# Antibody substitutions against a Pokkaliibacter DUF6916 family protein

Target, a DUF6916 family protein from Pokkaliibacter: MTIPVDLSIVSHEDFHKVLGNTFVVENTGIECTLTSVSARKPHPDLPRTPFSLTFTSNSKAILPQGTYHLINPDLPDLSIFIVPIKEEQTGIVYQAVFN

Starting Fv, numbered sequentially along each chain: VH: EVQLVESGGGLVQPGGSLKLSCAASGFTLSYDEMHWVRQASGKGLEWVGRIIFVFGRIATAYAASMRGRLTISRDDSKNTAFLQMNSLKSDDTAMYYCVIDDISEPEQWGQGTLVTVSS VL: DIVMTQSPLSLSVTPGEPASISCRSSQSLLYSDGDNNLEWYLQKPGQSPQPLIYLASKRDSGVPDRFSGSGSGTDFTLKIIRVEAEDAGTYYCMQVFQLPLTFGQGTRLEIK

Co-folded model of the target and the binder:
Amino acid sequence: MTIPVDLSIVSHEDFHKVLGNTFVVENTGIECTLTSVSARKPHPDLPRTPFSLTFTSNSKAILPQGTYHLINPDLPDLSIFIVPIKEEQTGIVYQAVFN
Amino acid sequence: EVQLVESGGGLVQPGGSLKLSCAASGFTLSYDEMHWVRQASGKGLEWVGRIIFVFGRIATAYAASMRGRLTISRDDSKNTAFLQMNSLKSDDTAMYYCVIDDISEPEQWGQGTLVTVSS
Amino acid sequence: DIVMTQSPLSLSVTPGEPASISCRSSQSLLYSDGDNNLEWYLQKPGQSPQPLIYLASKRDSGVPDRFSGSGSGTDFTLKIIRVEAEDAGTYYCMQVFQLPLTFGQGTRLEIK
Repeated sequence: MTIPVDLSIVSHEDFHKVLGNTFVVENTGIECTLTSVSARKPHPDLPRTPFSLTFTSNSKAILPQGTYHLINPDLPDLSIFIVPIKEEQTGIVYQAVFN
Repeated sequence: EVQLVESGGGLVQPGGSLKLSCAASGFTLSYDEMHWVRQASGKGLEWVGRIIFVFGRIATAYAASMRGRLTISRDDSKNTAFLQMNSLKSDDTAMYYCVIDDISEPEQWGQGTLVTVSS
Repeated sequence: DIVMTQSPLSLSVTPGEPASISCRSSQSLLYSDGDNNLEWYLQKPGQSPQPLIYLASKRDSGVPDRFSGSGSGTDFTLKIIRVEAEDAGTYYCMQVFQLPLTFGQGTRLEIK
């Protein structure tokens, strides 16, 4: 395990680069896929454009909201606070919000 | 004008090493995703690996058949990416291309550099 | 790994006639955003591959409109309405859905 990414420096553009990638949610046996990146209003005076992400899992098991280590061996480790927002046929949709 | 020029290919014995270079001009590598793709003579194309800058870090990925024998890197001061290949085998003989995926430009392929692994 | 299968592997076409090349993937290339992550390339003799089509159906800059891509999910087609002499070479499909990136085995197009 490496030091997770500093989330204060990430942008929606970083996540667009990895849209569709699958992550193992460490210590849960669950995999999730980054399924959307939604940028809010861009504003030149803001230090970062606010955005939200959805991750869709491959399991009907529901992870309680909290911070999870998301592991993909081809990418830096992420430690992201996620909230379950929707149940789908084969999994659960989680949201992460960045301001 | 965007250009990619590969170099460093040549004849090497099995078990040997080579370091390939991909020099970029007309853009800056630090914002691009770069791939290495190879093609054995008279054969199809095979992805070898990738380097990307994301989340403030460099991340690499490699084809399973090459994992443990390759290192992809870049030197931003030279605007150049590298492919270090070790423990070369005869079936690594191929033309090696670098490929840049730039969001503002069409994908760009270099001309290739030939690696021949023969005893 | 996603296996990409092209057919035919070789095609000989009279100038001015149509050509059609099929590419099938072993799993769907359709992303949740509705995009098919499939690209087409042409490799002319003695040259590196050059891009033709991205997202299964969109022509890259500078590609003549006689080239068109279609299909979704697992079945994709590249069509050339009226083949010209400069279209000769080997055509490849490539999936960019997931790593490792994988290519079809290629279709050699010859002009009679």

All structures and changes in binding described here are computed, not measured.

## 1. Heavy Phe53→Val and light Tyr31→His

Heavy Phe53 (CDR-H2) hydrogen-bonds through its backbone to target Lys17. Light Tyr31 (CDR-L1) rests against target Leu19 and Gly20 and hydrogen-bonds to the Leu19 backbone. For this mutant, predicted affinity declines, and the starting design remains the baseline.

Val53 keeps the backbone bond, while His31 touches only Leu19. Heavy Ile52 also loses target Lys17, and heavy Phe55 loses target Val18. Neither substitution can be blamed individually.

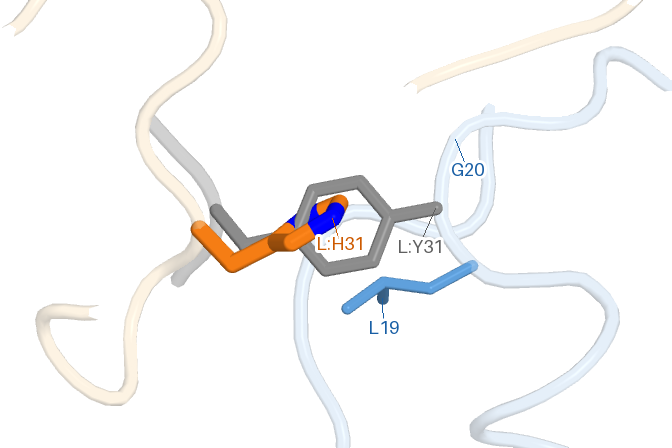
Light Tyr31→His near target Leu19 and Gly20, with the old side chain gray, the new one orange and target residues blue. Here and below, any dashes link polar atoms that lie close in one sampled model; only those that persist from model to model count as bonds in the text.

## 2. Heavy Phe55→Arg

Heavy Phe55 (CDR-H2) nestles among target Val5, Val10, Asp14, Phe15, Val18, Pro76 and Leu78, and its backbone hydrogen-bonds to Asp14. Looking at Phe55→Arg, the predicted verdict is strongly unfavorable.

The mutant has no reliable binding pose. A charged side chain probably suits this largely hydrophobic pocket poorly.

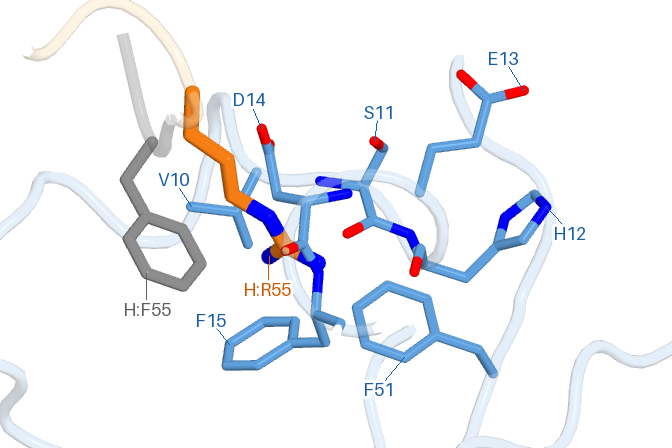
Heavy Phe55→Arg, overlaid on the earlier pose, near target Val10, Asp14 and Phe15.

## 3. Heavy Val54→Tyr and light Leu99→Tyr

Heavy Val54 (CDR-H2) touches target Asp14 and Lys17, and light Leu99 (CDR-L3) touches target Asp74. Applied to this binder, the two tyrosines are predicted to be highly detrimental to binding.

The complex cannot be modelled with confidence. Either bulky ring may crowd a site that fits a smaller aliphatic residue.

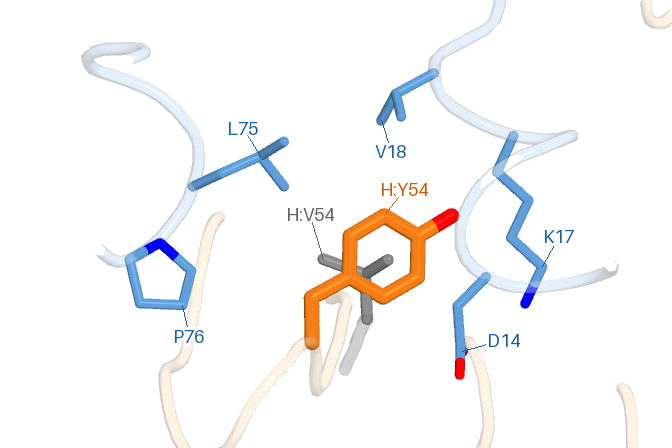
Heavy Val54→Tyr near target Asp14, Lys17 and Pro76.

## 4. Heavy Tyr31→Glu and heavy Ala59→Met

Heavy Tyr31 (CDR-H1) only grazes target Lys17, while heavy Ala59 (CDR-H2) sits against target Pro76. In this mutant, predicted recognition of the target is poorer than in the baseline.

Glu31 remains marginal, Met59 reaches target Leu75 as well as Pro76, and light Ser32 gains packing against target Thr35. These added contacts do not explain the decline.

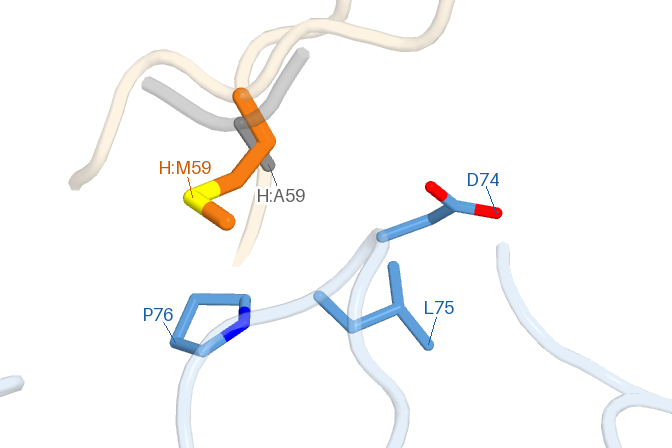
Heavy Ala59→Met beside target Asp74, Leu75 and Pro76.

## 5. Heavy Arg57→Ser

Heavy Arg57 (CDR-H2) hydrogen-bonds to the backbone of target Ile3 and Pro4 and lies against Val5 and Pro76. What Arg57→Ser produces is much weaker predicted binding.

No dependable pose emerges. Serine is probably too short to replace either arginine's bonds to the target's N-terminal segment or the packing of its long stem.

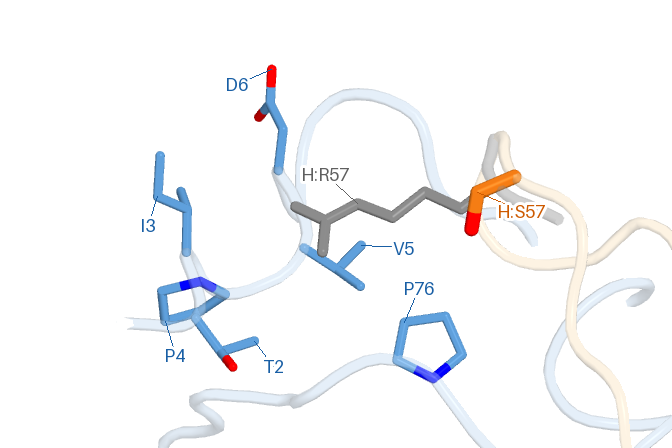
Heavy Arg57→Ser near target Ile3, Pro4, Val5 and Pro76.

## 6. Heavy Phe55→Leu

Leucine replaces the heavy-chain ring seated among target Val5, Val10, Phe15 and their neighbors. With Phe55→Leu in place, predicted binding falls sharply.

The binder's placement becomes uncertain. Hydrophobicity alone seems insufficient, and the pocket likely needs phenylalanine's size and flat shape.

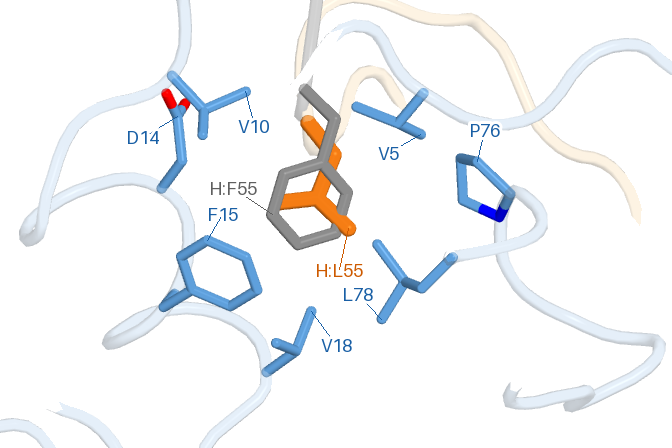
Heavy Phe55→Leu among target Val5, Val10, Phe15 and Leu78.

## 7. Light Ser32→His

Light Ser32 (CDR-L1) hydrogen-bonds to the backbone of target Thr35. For the Ser32→His mutant, predicted affinity holds roughly steady, and the baseline is unchanged.

His32 leans against Thr35 without the hydrogen bond, suggesting that packing can compensate for it.

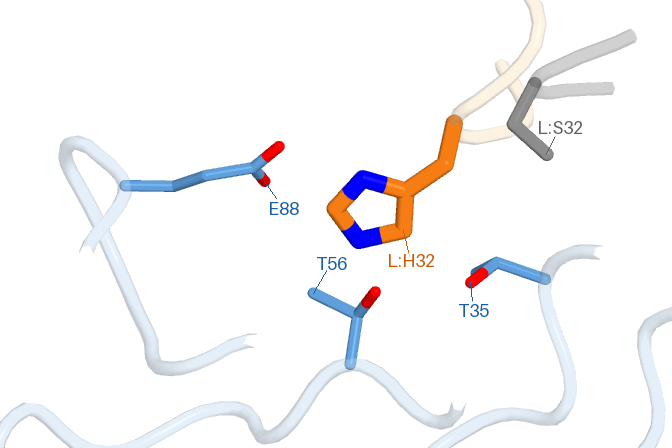
Light Ser32→His near target Thr35, Thr56 and Glu88.

## 8. Heavy Ile103→Lys and light Ser32→Tyr

Heavy Ile103 (CDR-H3) has no lasting target contact, while light Ser32 bonds to the backbone of target Thr35. Looking at this pair, the predicted verdict is favorable, and both substitutions enter the baseline.

Tyr32 gives up the bond and lies across target Thr33 and Thr35, while Lys103 makes no stable contact. Broader coverage of the target strand is a plausible reason, although tyrosine's contribution is not isolated.

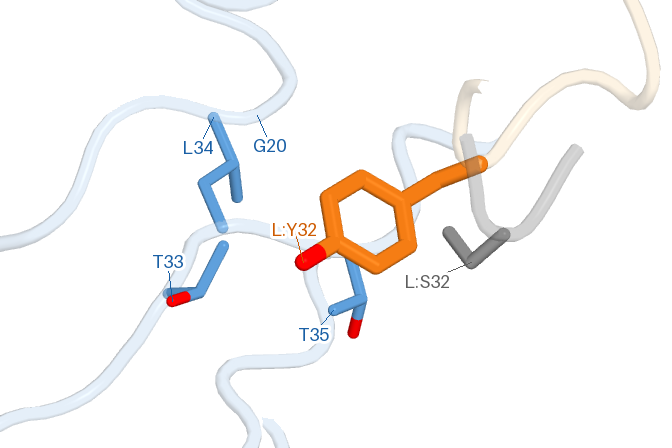
Light Ser32→Tyr beside target Gly20, Thr33, Leu34 and Thr35.

## 9. Heavy Arg50→His and heavy Phe55→Trp

Heavy Arg50 (CDR-H2) hydrogen-bonds to the backbone of target Asp74, and heavy Phe55 fills the hydrophobic pocket. Applied together, these substitutions are predicted to harm binding severely.

No convincing pose is found. Tryptophan may be too large for the pocket, histidine too short to reach Asp74, or both.

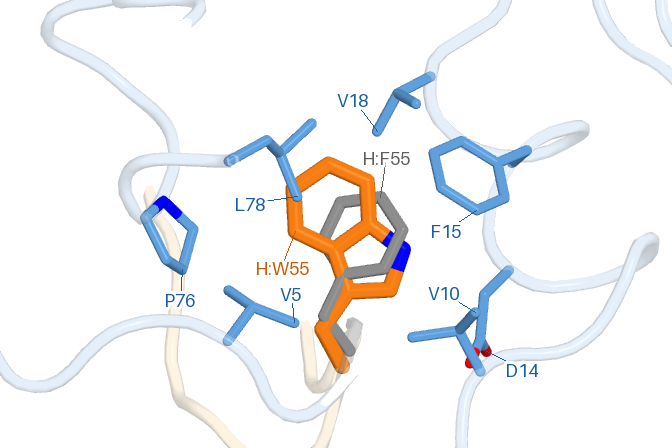
Heavy Phe55→Trp among target Val5, Val10, Phe15 and Leu78.

## 10. Heavy Arg57→Phe

Phenylalanine replaces the heavy-chain arginine that bonds to target Ile3 and Pro4 and touches Val5 and Pro76. In this mutant, predicted recognition is poorer than in the baseline.

Phe57 still touches Val5 and Pro76 but cannot donate the side-chain hydrogen bonds. Heavy Val54 and Ala59 also lose contact with target Pro76. Packing alone apparently does only part of arginine's job.

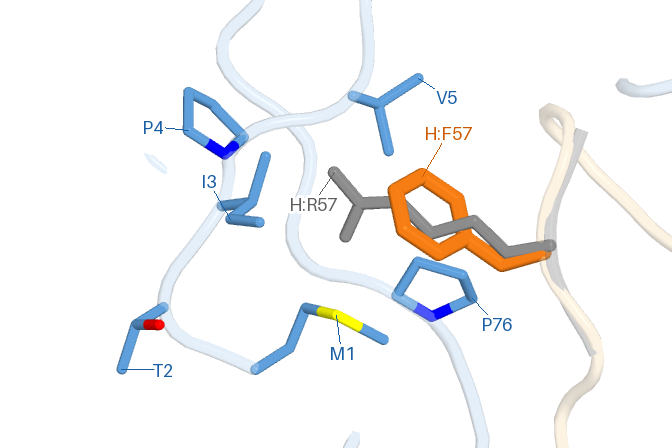
Heavy Arg57→Phe near target Ile3, Pro4, Val5 and Pro76.

## 11. Heavy Arg57→Tyr and light Tyr32→Leu

Heavy Arg57 holds the backbone of target Ile3 and Pro4, while light Tyr32 covers target Thr33 and Thr35. What this pair produces is far weaker predicted binding.

Tyr57 meets Val5 and Pro76, but its hydroxyl does not restore the hydrogen bonds. Leu32 retains only Thr35. The losses at the two sites may add up.

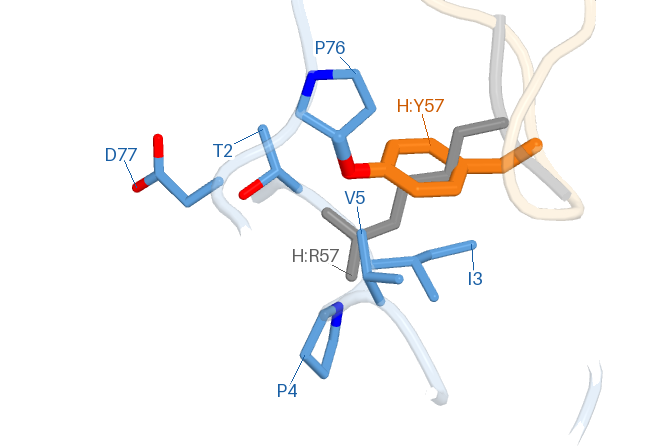
Heavy Arg57→Tyr near target Ile3, Pro4, Val5 and Pro76.

## 12. Heavy Phe55→Leu and heavy Arg57→Tyr

Heavy Phe55 occupies the pocket and heavy Arg57 bonds to the N-terminal backbone, both touching target Val5 and Pro76. With leucine and tyrosine in their places, predicted binding drops steeply.

The pose is unresolved, as with Phe55→Leu alone. A ring at heavy 57 does not appear to make up for the one removed from heavy 55.

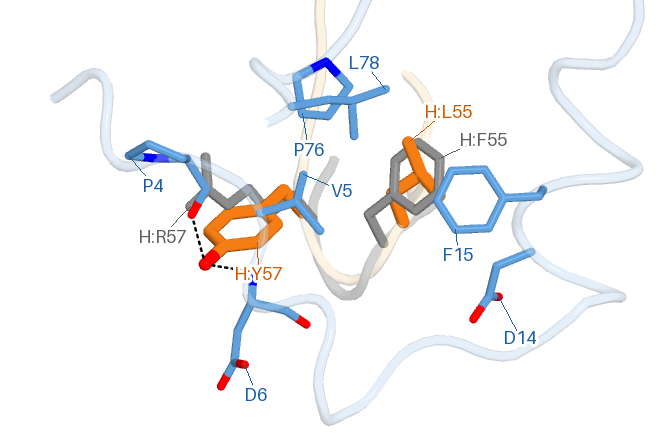
Heavy Phe55→Leu and Arg57→Tyr near target Pro4, Val5, Phe15 and Pro76.

## 13. Light Tyr31→Leu and light Phe97→Leu

Light Tyr31 touches target Leu19 and Gly20 and bonds to the Leu19 backbone. Light Phe97 (CDR-L3) has no persistent target contact. For this mutant, predicted affinity improves, and both leucines join the baseline.

Leu31 touches only Leu19, Leu97 stays clear of the target, and heavy Phe55 loses target Val18. The contacts do not account for the gain. Leucine may suit the nonpolar Leu19, or Leu97 may act indirectly, but tyrosine's hydrogen bond appears dispensable here.

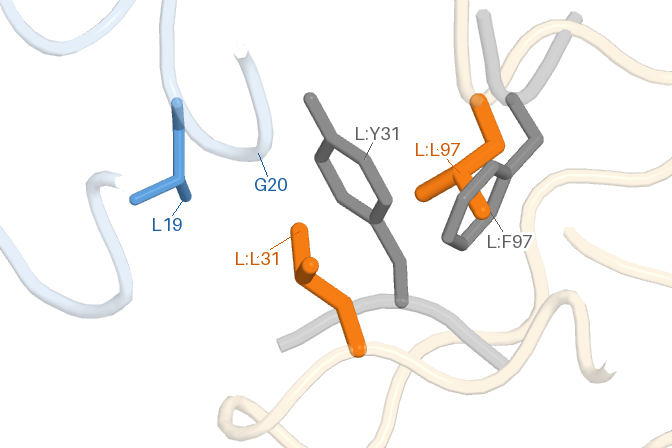
Light Tyr31→Leu and Phe97→Leu, shown with target Leu19 and Gly20.

## 14. Heavy Phe55→Leu and heavy Ala59→Lys

Heavy Phe55 sits in the pocket, and heavy Ala59 now touches target Leu75 and Pro76. Looking at this combination, the predicted verdict is very unfavorable.

The model gives no trustworthy pose. Phe55→Leu has that effect alone, so little can be learned about Lys59.

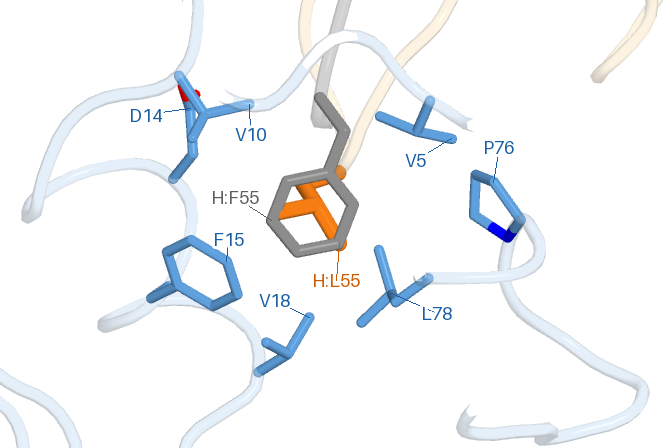
Heavy Phe55→Leu among target Val5, Phe15, Pro76 and Leu78.

## 15. Heavy Arg57→Thr and heavy Lys103→Leu

Heavy Arg57 bonds to target Ile3 and Pro4 and touches Val5 and Pro76. In the current baseline, heavy Lys103 contacts target Lys17 and hydrogen-bonds to its backbone. Applied to this binder, the pair is predicted to be detrimental, so the baseline stands.

Thr57 keeps only Pro76. Leu103 touches target His16 and Lys17 without the bond, and light Leu31 gains target Gly20. The added packing probably fails to offset the lost hydrogen bonds.

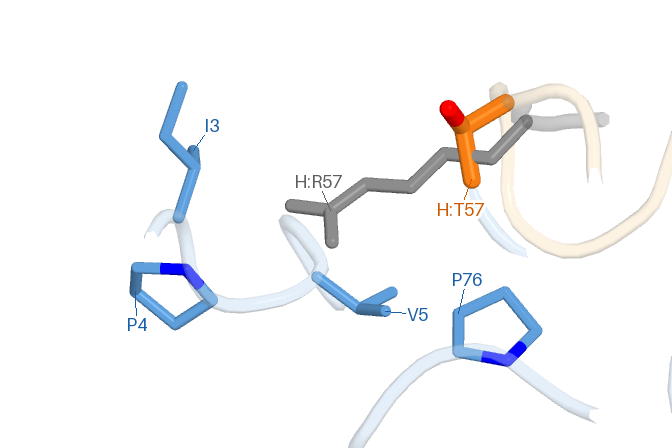
Heavy Arg57→Thr near target Ile3, Pro4, Val5 and Pro76.

## 16. Heavy Val54→Ile

Heavy Val54 now lies against target Asp14, Lys17 and Pro76. In the Val54→Ile mutant, predicted recognition improves over the baseline, and the substitution is kept.

Ile54 touches the same residues, while heavy Phe53 loses its backbone bond to target Lys17. The extra carbon may fill the space more snugly without the bulk of a ring.

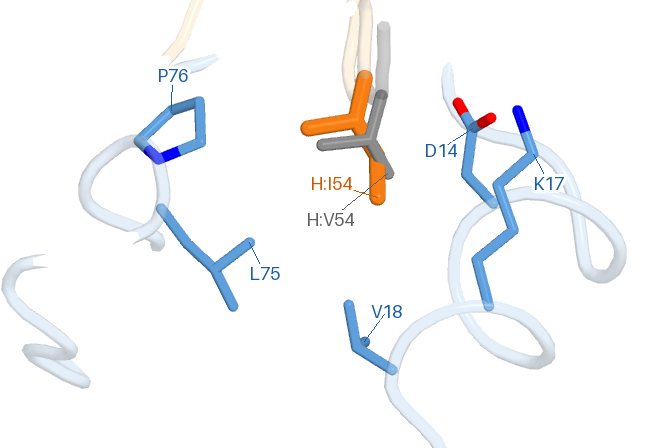
Heavy Val54→Ile near target Asp14, Lys17 and Pro76.

## The resulting design

The best design carries heavy Val54→Ile and Ile103→Lys, with light Tyr31→Leu, Ser32→Tyr and Phe97→Leu. It is predicted to bind far better than the start, with a confidently modelled interface.

Final sequence: VH: EVQLVESGGGLVQPGGSLKLSCAASGFTLSYDEMHWVRQASGKGLEWVGRIIFIFGRIATAYAASMRGRLTISRDDSKNTAFLQMNSLKSDDTAMYYCVIDDKSEPEQWGQGTLVTVSS VL: DIVMTQSPLSLSVTPGEPASISCRSSQSLLLYDGDNNLEWYLQKPGQSPQPLIYLASKRDSGVPDRFSGSGSGTDFTLKIIRVEAEDAGTYYCMQVLQLPLTFGQGTRLEIK

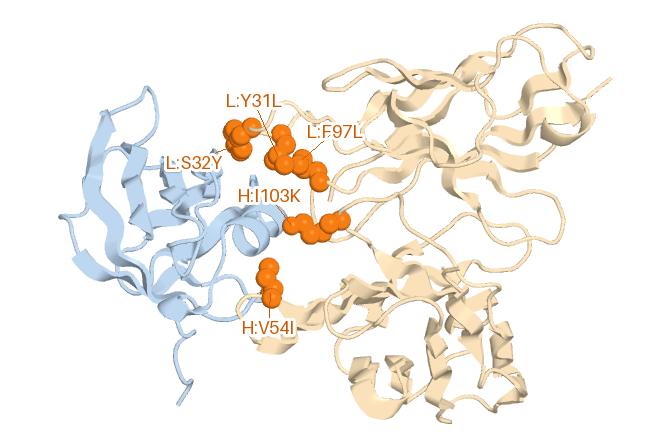
The final complex, with the target pale blue, the binder pale orange and side chains that differ from the start as orange spheres.

## What the predictions favor

CDR-H2 carries the core of the interface. The predictions favor phenylalanine at heavy 55, in the pocket around target Val5, Val10, Phe15 and Leu78. They favor arginine at heavy 57, long enough to bond to the target's Ile3 and Pro4 backbone while lying along Val5 and Pro76. A branched aliphatic residue suits heavy 54, with isoleucine preferred over valine. Heavy Arg50 and light Leu99 at target Asp74, and the small heavy Ala59 at Leu75 and Pro76, are reasonable to keep, though none is tested alone.

At the periphery, the favored combination has light Leu31 against target Leu19, light Tyr32 across target Gly20, Thr33 and Thr35, and heavy Lys103 beside target Lys17. These, like light Leu97, are supported only by paired substitutions.

The predictions argue against charged or smaller residues at heavy 55, against giving up the hydrogen bonds of heavy Arg57 and, less certainly, against larger rings at heavy 54, heavy 55 or light 99. They also caution against judging by added contacts alone: fit in the CDR-H2 core appears to matter more, while the original CDR-L1 hydrogen bonds can be traded away.